# Editing a minibinder against an E. coli DJ-1/PfpI family protein

The surface this binder covers is mostly hydrophobic: a beta strand with backbone groups free to pair, flanked by helices rich in leucine and aromatic side chains. It belongs to a DJ-1/PfpI family protein from Escherichia coli, and the sequence shown may be just one domain.

Target: MKKIAILITDDISVFHLSVPLAIFADIIPDHSLFNVVLCSVQGKTIKTSHGMHITPEYDLSVLRTADMVIVPFWPSPDIVPEPQLTEALREAAQHNATIVSLCLGAYALAYSGLLEALLNKSNFC

Starting binder, 83 residues: MSPKELIRKIRKKSVVKKSKNVVPVLVVRVPNIIVVMPVSSDESDVVYDDDDDDEVVVSVSASSDDGAGYSLAVVIPKDFLKN

A model of the two together, with the target as the first chain:
Amino acid sequence: MKKIAILITDDISVFHLSVPLAIFADIIPDHSLFNVVLCSVQGKTIKTSHGMHITPEYDLSVLRTADMVIVPFWPSPDIVPEPQLTEALREAAQHNATIVSLCLGAYALAYSGLLEALLNKSNFC
Amino acid sequence: MSPKELIRKIRKKSVVKKSKNVVPVLVVRVPNIIVVMPVSSDESDVVYDDDDDDEVVVSVSASSDDGAGYSLAVVIPKDFLKN
């Protein structure tokens, strides 16, 4: 069973959360394949863009044992992640977790230094 | 380099991935990092590419309550779909 950890952050759109959650928990027919969990910095309750409050079961420590880490959302290109988050993402990458970002979630990876390898690979024409 | 400049350079170097019956998305991957971004209007001249059979693209379409009708896609390595 693969552990899929979804990072949630303040102002996350319910759509950006629901898509990976529905895919891994519901749409893929074999429900024995995935254990889907939510996490936030320090396990804090987050407020969605439409006023829903979500308290995840986990803090960022779950990223050390996840097989896949999903960063579905980031509030703005100009918002710098807390150091705890960038360190956790780098550590997950070092443990060979598959790290997937959606939409603006790529900025959390960029601030973590995880995307510079994509430039080096893409420099081969 | 700033994250904005890094993302912009990655988009310029990326190949738009489009498979049959899936909303086109920009997918960039190194061994354990997968970045999925929406295709912008200046990237609408899409090269059709379904020769990457190591992964599955799953998309969900919605009328957004933010007033935008759009799709969001997730890319799943095929080895995650094995027992």

The binder's third strand pairs with target I99, S101 and C103. Its first helix lies against target Y107, L115 and L119, while its fourth and fifth strands cover the helix running from target F15 to F24.

All structures and binding effects here are predicted by computation, not measured in experiments. Each variant is built from and compared with the working design, the best so far. Edits always refer to binder residues.

## K4S, V35A and F80R

Binder K4 forms a salt bridge with target D78, V35 makes only glancing contacts, and F80 nestles among target residues including I4, F34 and M68. Computed binding goes down, and the variant cannot be placed reliably. Losing the salt bridge or putting a charge in a greasy pocket could each be responsible.

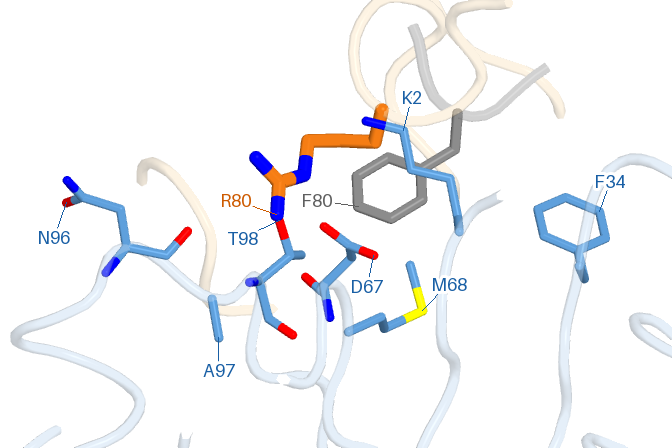
F80R, overlaid on the earlier pose, with the old side chain gray, the new one orange and target residues, including F34, D67 and M68, blue. The close-ups each come from a single predicted structure, whose polar contacts are dashed; the description keeps to bonds found in a majority of the models.

## N32K and K82R

From the loop before the pairing strand, N32 hydrogen-bonds to the backbone of target A93, A97 and I99. Binder K82 only brushes target L33. This pair sends computed binding down and leaves the pose uncertain. Lysine may be too long to replace asparagine's compact amide, though its effect is not isolated.

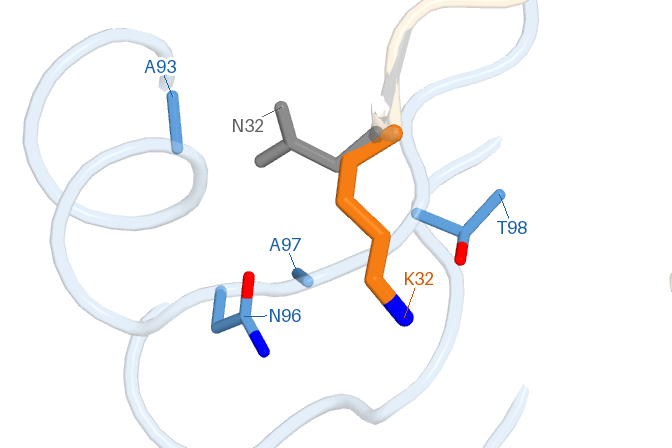
N32K beside target A93, N96, A97 and T98.

## V30G, L72F and V75E

All three sit in strands: V30 touches target L118 and K121, L72 meets target F15, H16, V19 and L102, and V75 grazes target V100. Computed binding goes down, with no dependable pose. Glycine may loosen the sheet, phenylalanine may crowd its site, or glutamate may sit poorly in nonpolar surroundings.

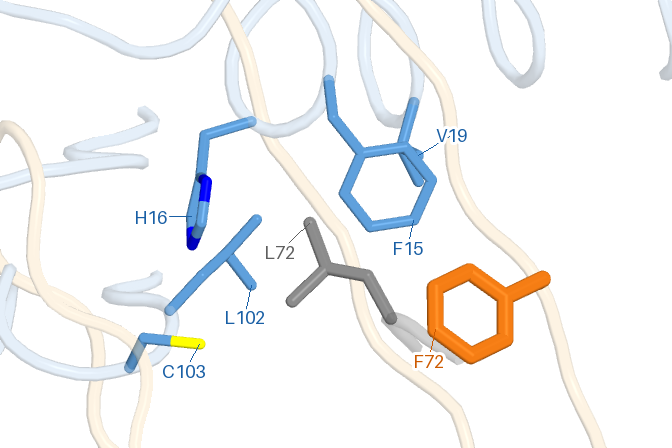
L72F, overlaid on the earlier pose, near target F15, H16, V19 and L102.

## V28R

In the second strand, V28 rests against target L118. With arginine there, computed binding goes up, and the edit joins the working design. R28 keeps that contact and adds hydrogen bonds to the backbone of target L118 and K121. Its long stem probably stands in for valine while its tip satisfies carbonyls near the end of the target helix.

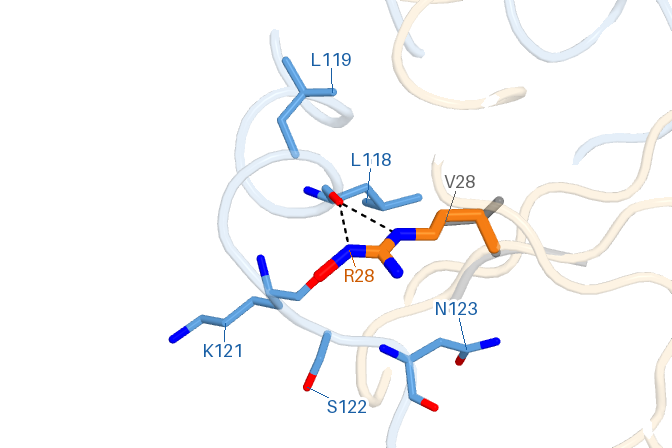
V28R with target L118, L119 and K121.

## I7F and N32L

I7, in the first helix, sits against target A106 and Y107, while binder N32 bonds to target backbone. Computed binding goes down sharply, and no trustworthy pose emerges. Leucine cannot make side-chain hydrogen bonds, and phenylalanine may be too bulky, so either could be at fault.

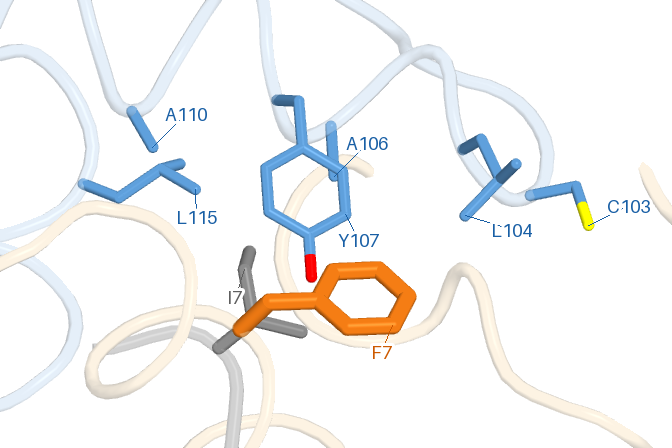
I7F near target A106, Y107 and A110.

## R28V and M37G

R28 hydrogen-bonds to the backbone of target L118 and K121; M37, in the pairing strand, skims target C103. The variant takes computed binding far down, and its placement is unresolved. Restoring valine gives up arginine's hydrogen bonds, and flexible glycine may also unsettle the strand.

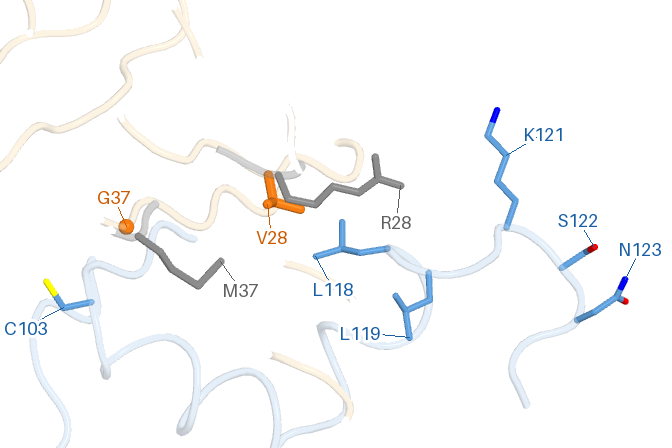
R28V and M37G with target C103, L118 and K121.

## M37L

Here M37, with its faint touch on target C103, changes alone. Computed binding holds about level, so the working design keeps methionine. Leucine sits more firmly against C103, and binder V36 picks up target L102, but these contacts apparently add little.

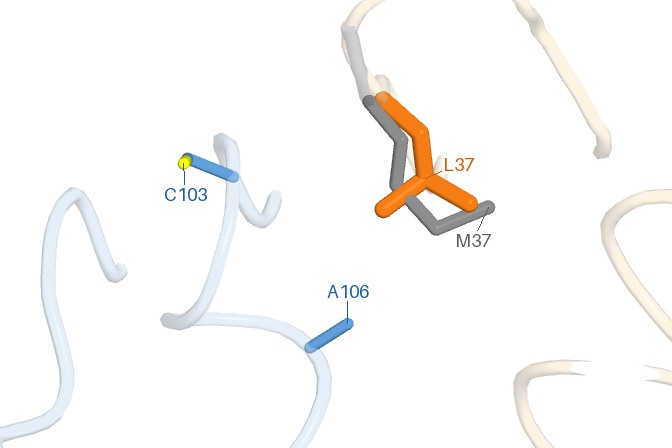
M37L beside target C103 and A106.

## L6K, E43D and V46A

L6, in the first helix, contacts target A110, L115 and L119. Binder loop residues E43 and V46 have no lasting target contact. Computed binding goes up, and all three edits are carried forward.

K6 still lies against target L119 and now forms a salt bridge with target E116. Elsewhere, binder R28 and V30 gain contacts with target K121 and A117, respectively. The charge pair is the likeliest explanation, although the loop edits may contribute.

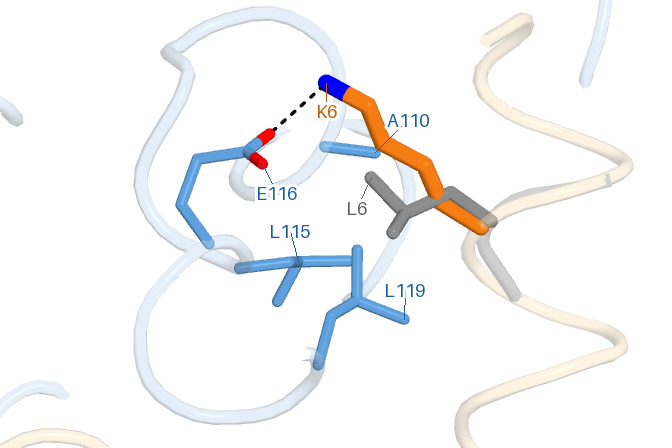
L6K among target A110, L115, E116 and L119.

## K18R and V58Y

K18 has no steady partner on the target, while V58, in the fourth strand, touches target I23. Computed binding goes down by a wide margin. Tyrosine keeps that contact and reaches target I27 and I28, but binder F80 loses target F34. The larger ring may disturb neighboring packing, though the contacts do not clearly explain so large a drop.

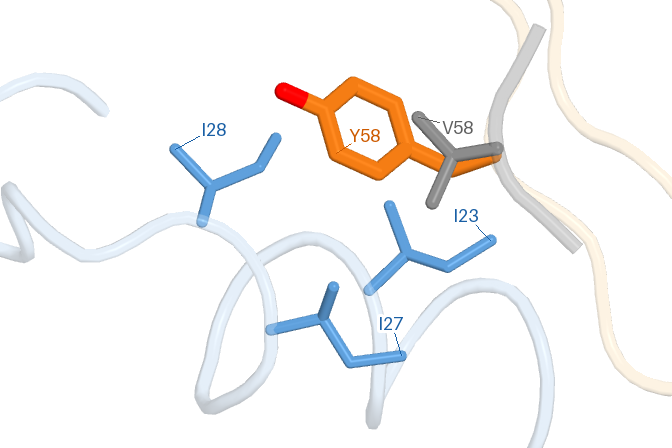
V58Y with target I23, I27 and I28.

## N32T and V35P

In the working design, N32 pairs its backbone with target I99, and V35 leans on target L118. Computed binding goes steeply down, without a reliable pose. Proline is a natural suspect: it lacks a backbone NH and could distort the pairing strand. Threonine may share the blame.

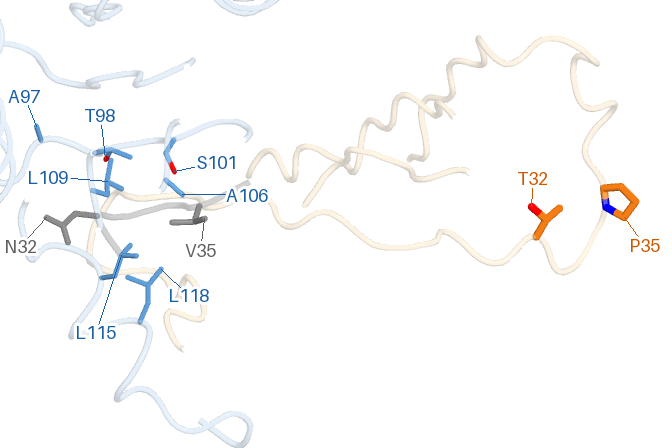
N32T and V35P, overlaid on the earlier pose, near target A97, T98, S101 and L118.

## L72I

L72 projects from the fifth strand toward target F15, H16, V19 and L102. Swapping in its isomer brings computed binding down. Isoleucine keeps those partners and even adds target C103, so lost contacts are not the explanation. Branching closer to the backbone may simply fit less comfortably.

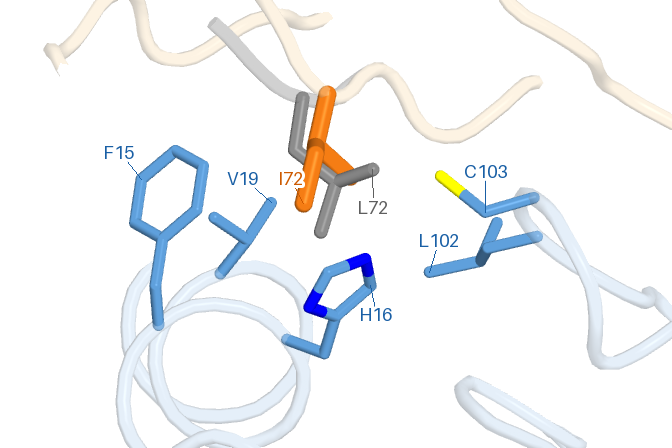
L72I among target F15, H16, V19, L102 and C103.

## V30W, N32T and A73W

V30 touches target A117 and L118, N32 pairs with target I99, and A73 just reaches target L102. Computed binding goes down heavily. T32 preserves the backbone pairing and W73 makes little contact, while W30 loses target L118 and binder R28 and R29 let go of target K121. Tryptophan's bulk may be displacing the second strand.

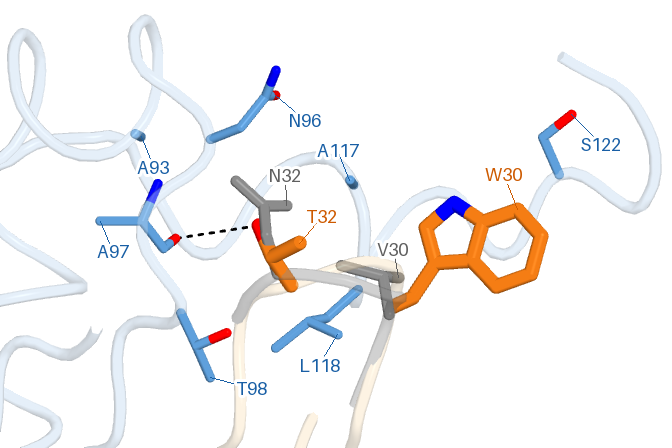
N32T and V30W with target A93, A97, A117 and L118.

## V16I and P24E

Neither V16, in the first strand, nor P24, in the second, has a persistent target contact. Computed binding goes up, and both edits enter the working design. The new residues make no steady contact either, so the interface offers no explanation. Replacing a strand proline may stabilize the binder's own sheet, but the two edits are not tested separately.

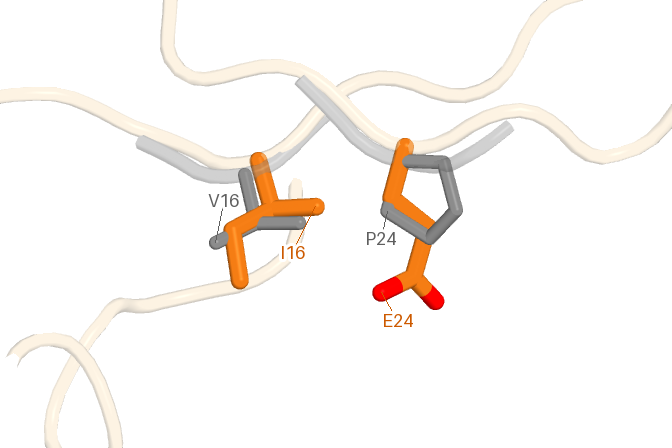
V16I and P24E, with no target residue close enough to draw.

## M37L in the updated working design

M37 still only grazes target C103 when leucine is tried again. Computed binding is essentially unchanged, and the edit is left out. As before, L37 settles against target C103 and binder V36 meets target L102, suggesting that extra packing here matters little.

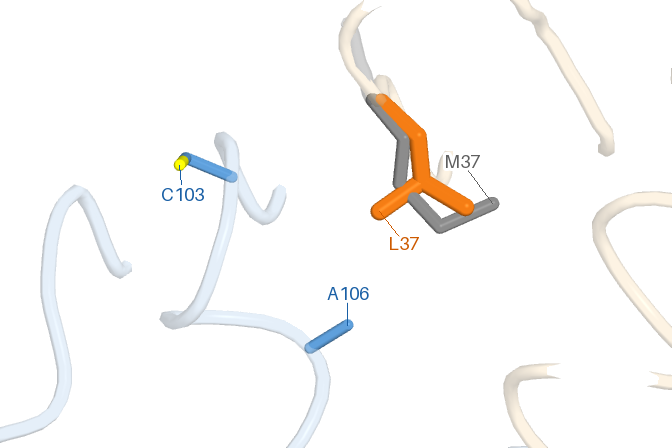
M37L next to target C103 and A106.

## N32V, I34V and V74I

N32 bonds to the backbone of target A93 and I99. I34 pairs with the target strand and covers its T98 and V100, while V74 fits among target P20, I23, F24 and L102. Together the edits push computed binding far down, leaving no credible pose. Removing the amide, trimming one hydrophobic side chain and enlarging another may all hurt the fit.

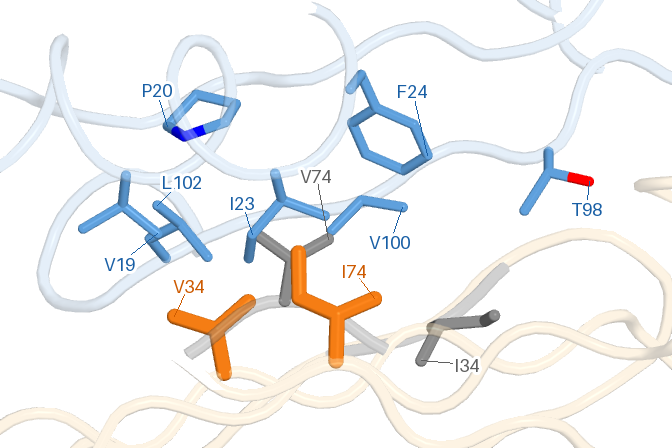
V74I and I34V near target P20, I23, F24, T98 and V100.

## K6E, I7F and I34L

K6 holds the salt bridge to target E116, I7 touches target A106 and Y107, and I34 covers target T98 and V100. Computed binding goes down a long way. E6 loses the bridge, F7 keeps the same partners, and L34 retains backbone pairing but loses target T98. Placing a negative charge near target E116 plausibly contributes.

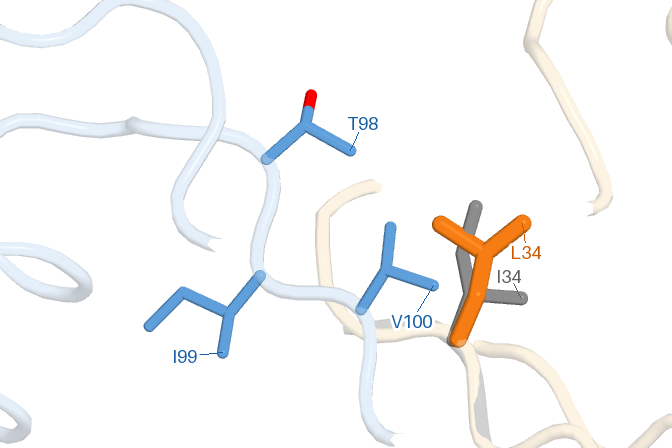
I34L beside target T98, I99 and V100.

## M1H, I7V and V74P

M1 lightly brushes target L119, I7 meets target A106 and Y107, and V74 sits among target P20, I23, F24 and L102. Computed binding goes down markedly, and the complex cannot be modelled with confidence. Proline may disrupt the fifth strand, while the smaller V7 may weaken helix packing.

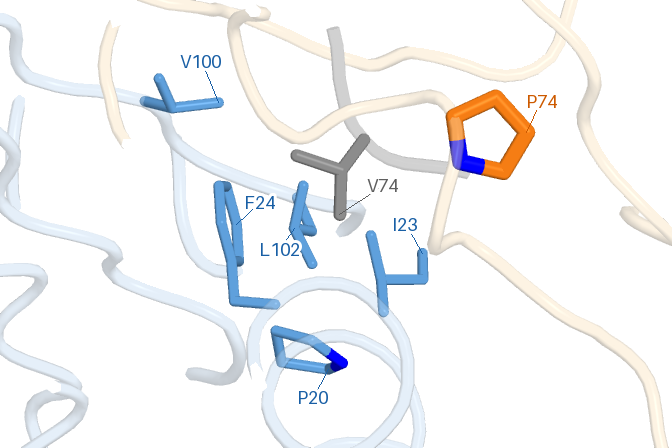
V74P, overlaid on the earlier pose, with target P20, I23, F24 and L102.

## L6K, V16I, P24E, V28R, E43D and V46A together

The best design carries these six edits. Its computed binding is far above the start's, and its interface is predicted with confidence.

Final binder: MSPKEKIRKIRKKSVIKKSKNVVEVLVRRVPNIIVVMPVSSDDSDAVYDDDDDDEVVVSVSASSDDGAGYSLAVVIPKDFLKN

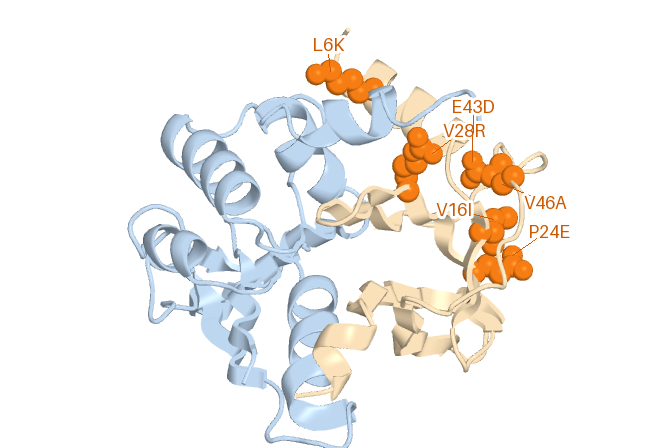
The whole final complex, with the target pale blue, the binder pale orange and side chains that differ from the start as orange spheres.

## What this target wants from a binder

The predictions favor an intact strand pairing, with binder positions 32, 34 and 36 bonded to the backbone of target I99, S101 and C103. Asparagine at 32 and isoleucine at 34 look safest, although their replacements always come with other edits.

Around that strand, the favored design keeps closely fitting hydrophobic side chains: I7 on target A106 and Y107, V30 on target A117 and L118, V58, L72 and V74 along the target's F15 to F24 helix, and F80 by target F34 and M68. At binder position 72, even isoleucine lowers predicted binding.

Near the end of the target's L114 to L119 helix, the predictions favor long, positive side chains. Arginine at binder position 28, bonding to target backbone, has the cleanest support. Lysine at 6, paired with target E116, is supported only by grouped edits, as are binder I16 and E24 away from the interface.

The computed results caution against proline or glycine in interface strands, aromatic rings in place of smaller contact residues, and charge at binder position 80 or an acid at 6, though all these warnings come from combined edits. Extra contacts alone do not reliably raise predicted binding.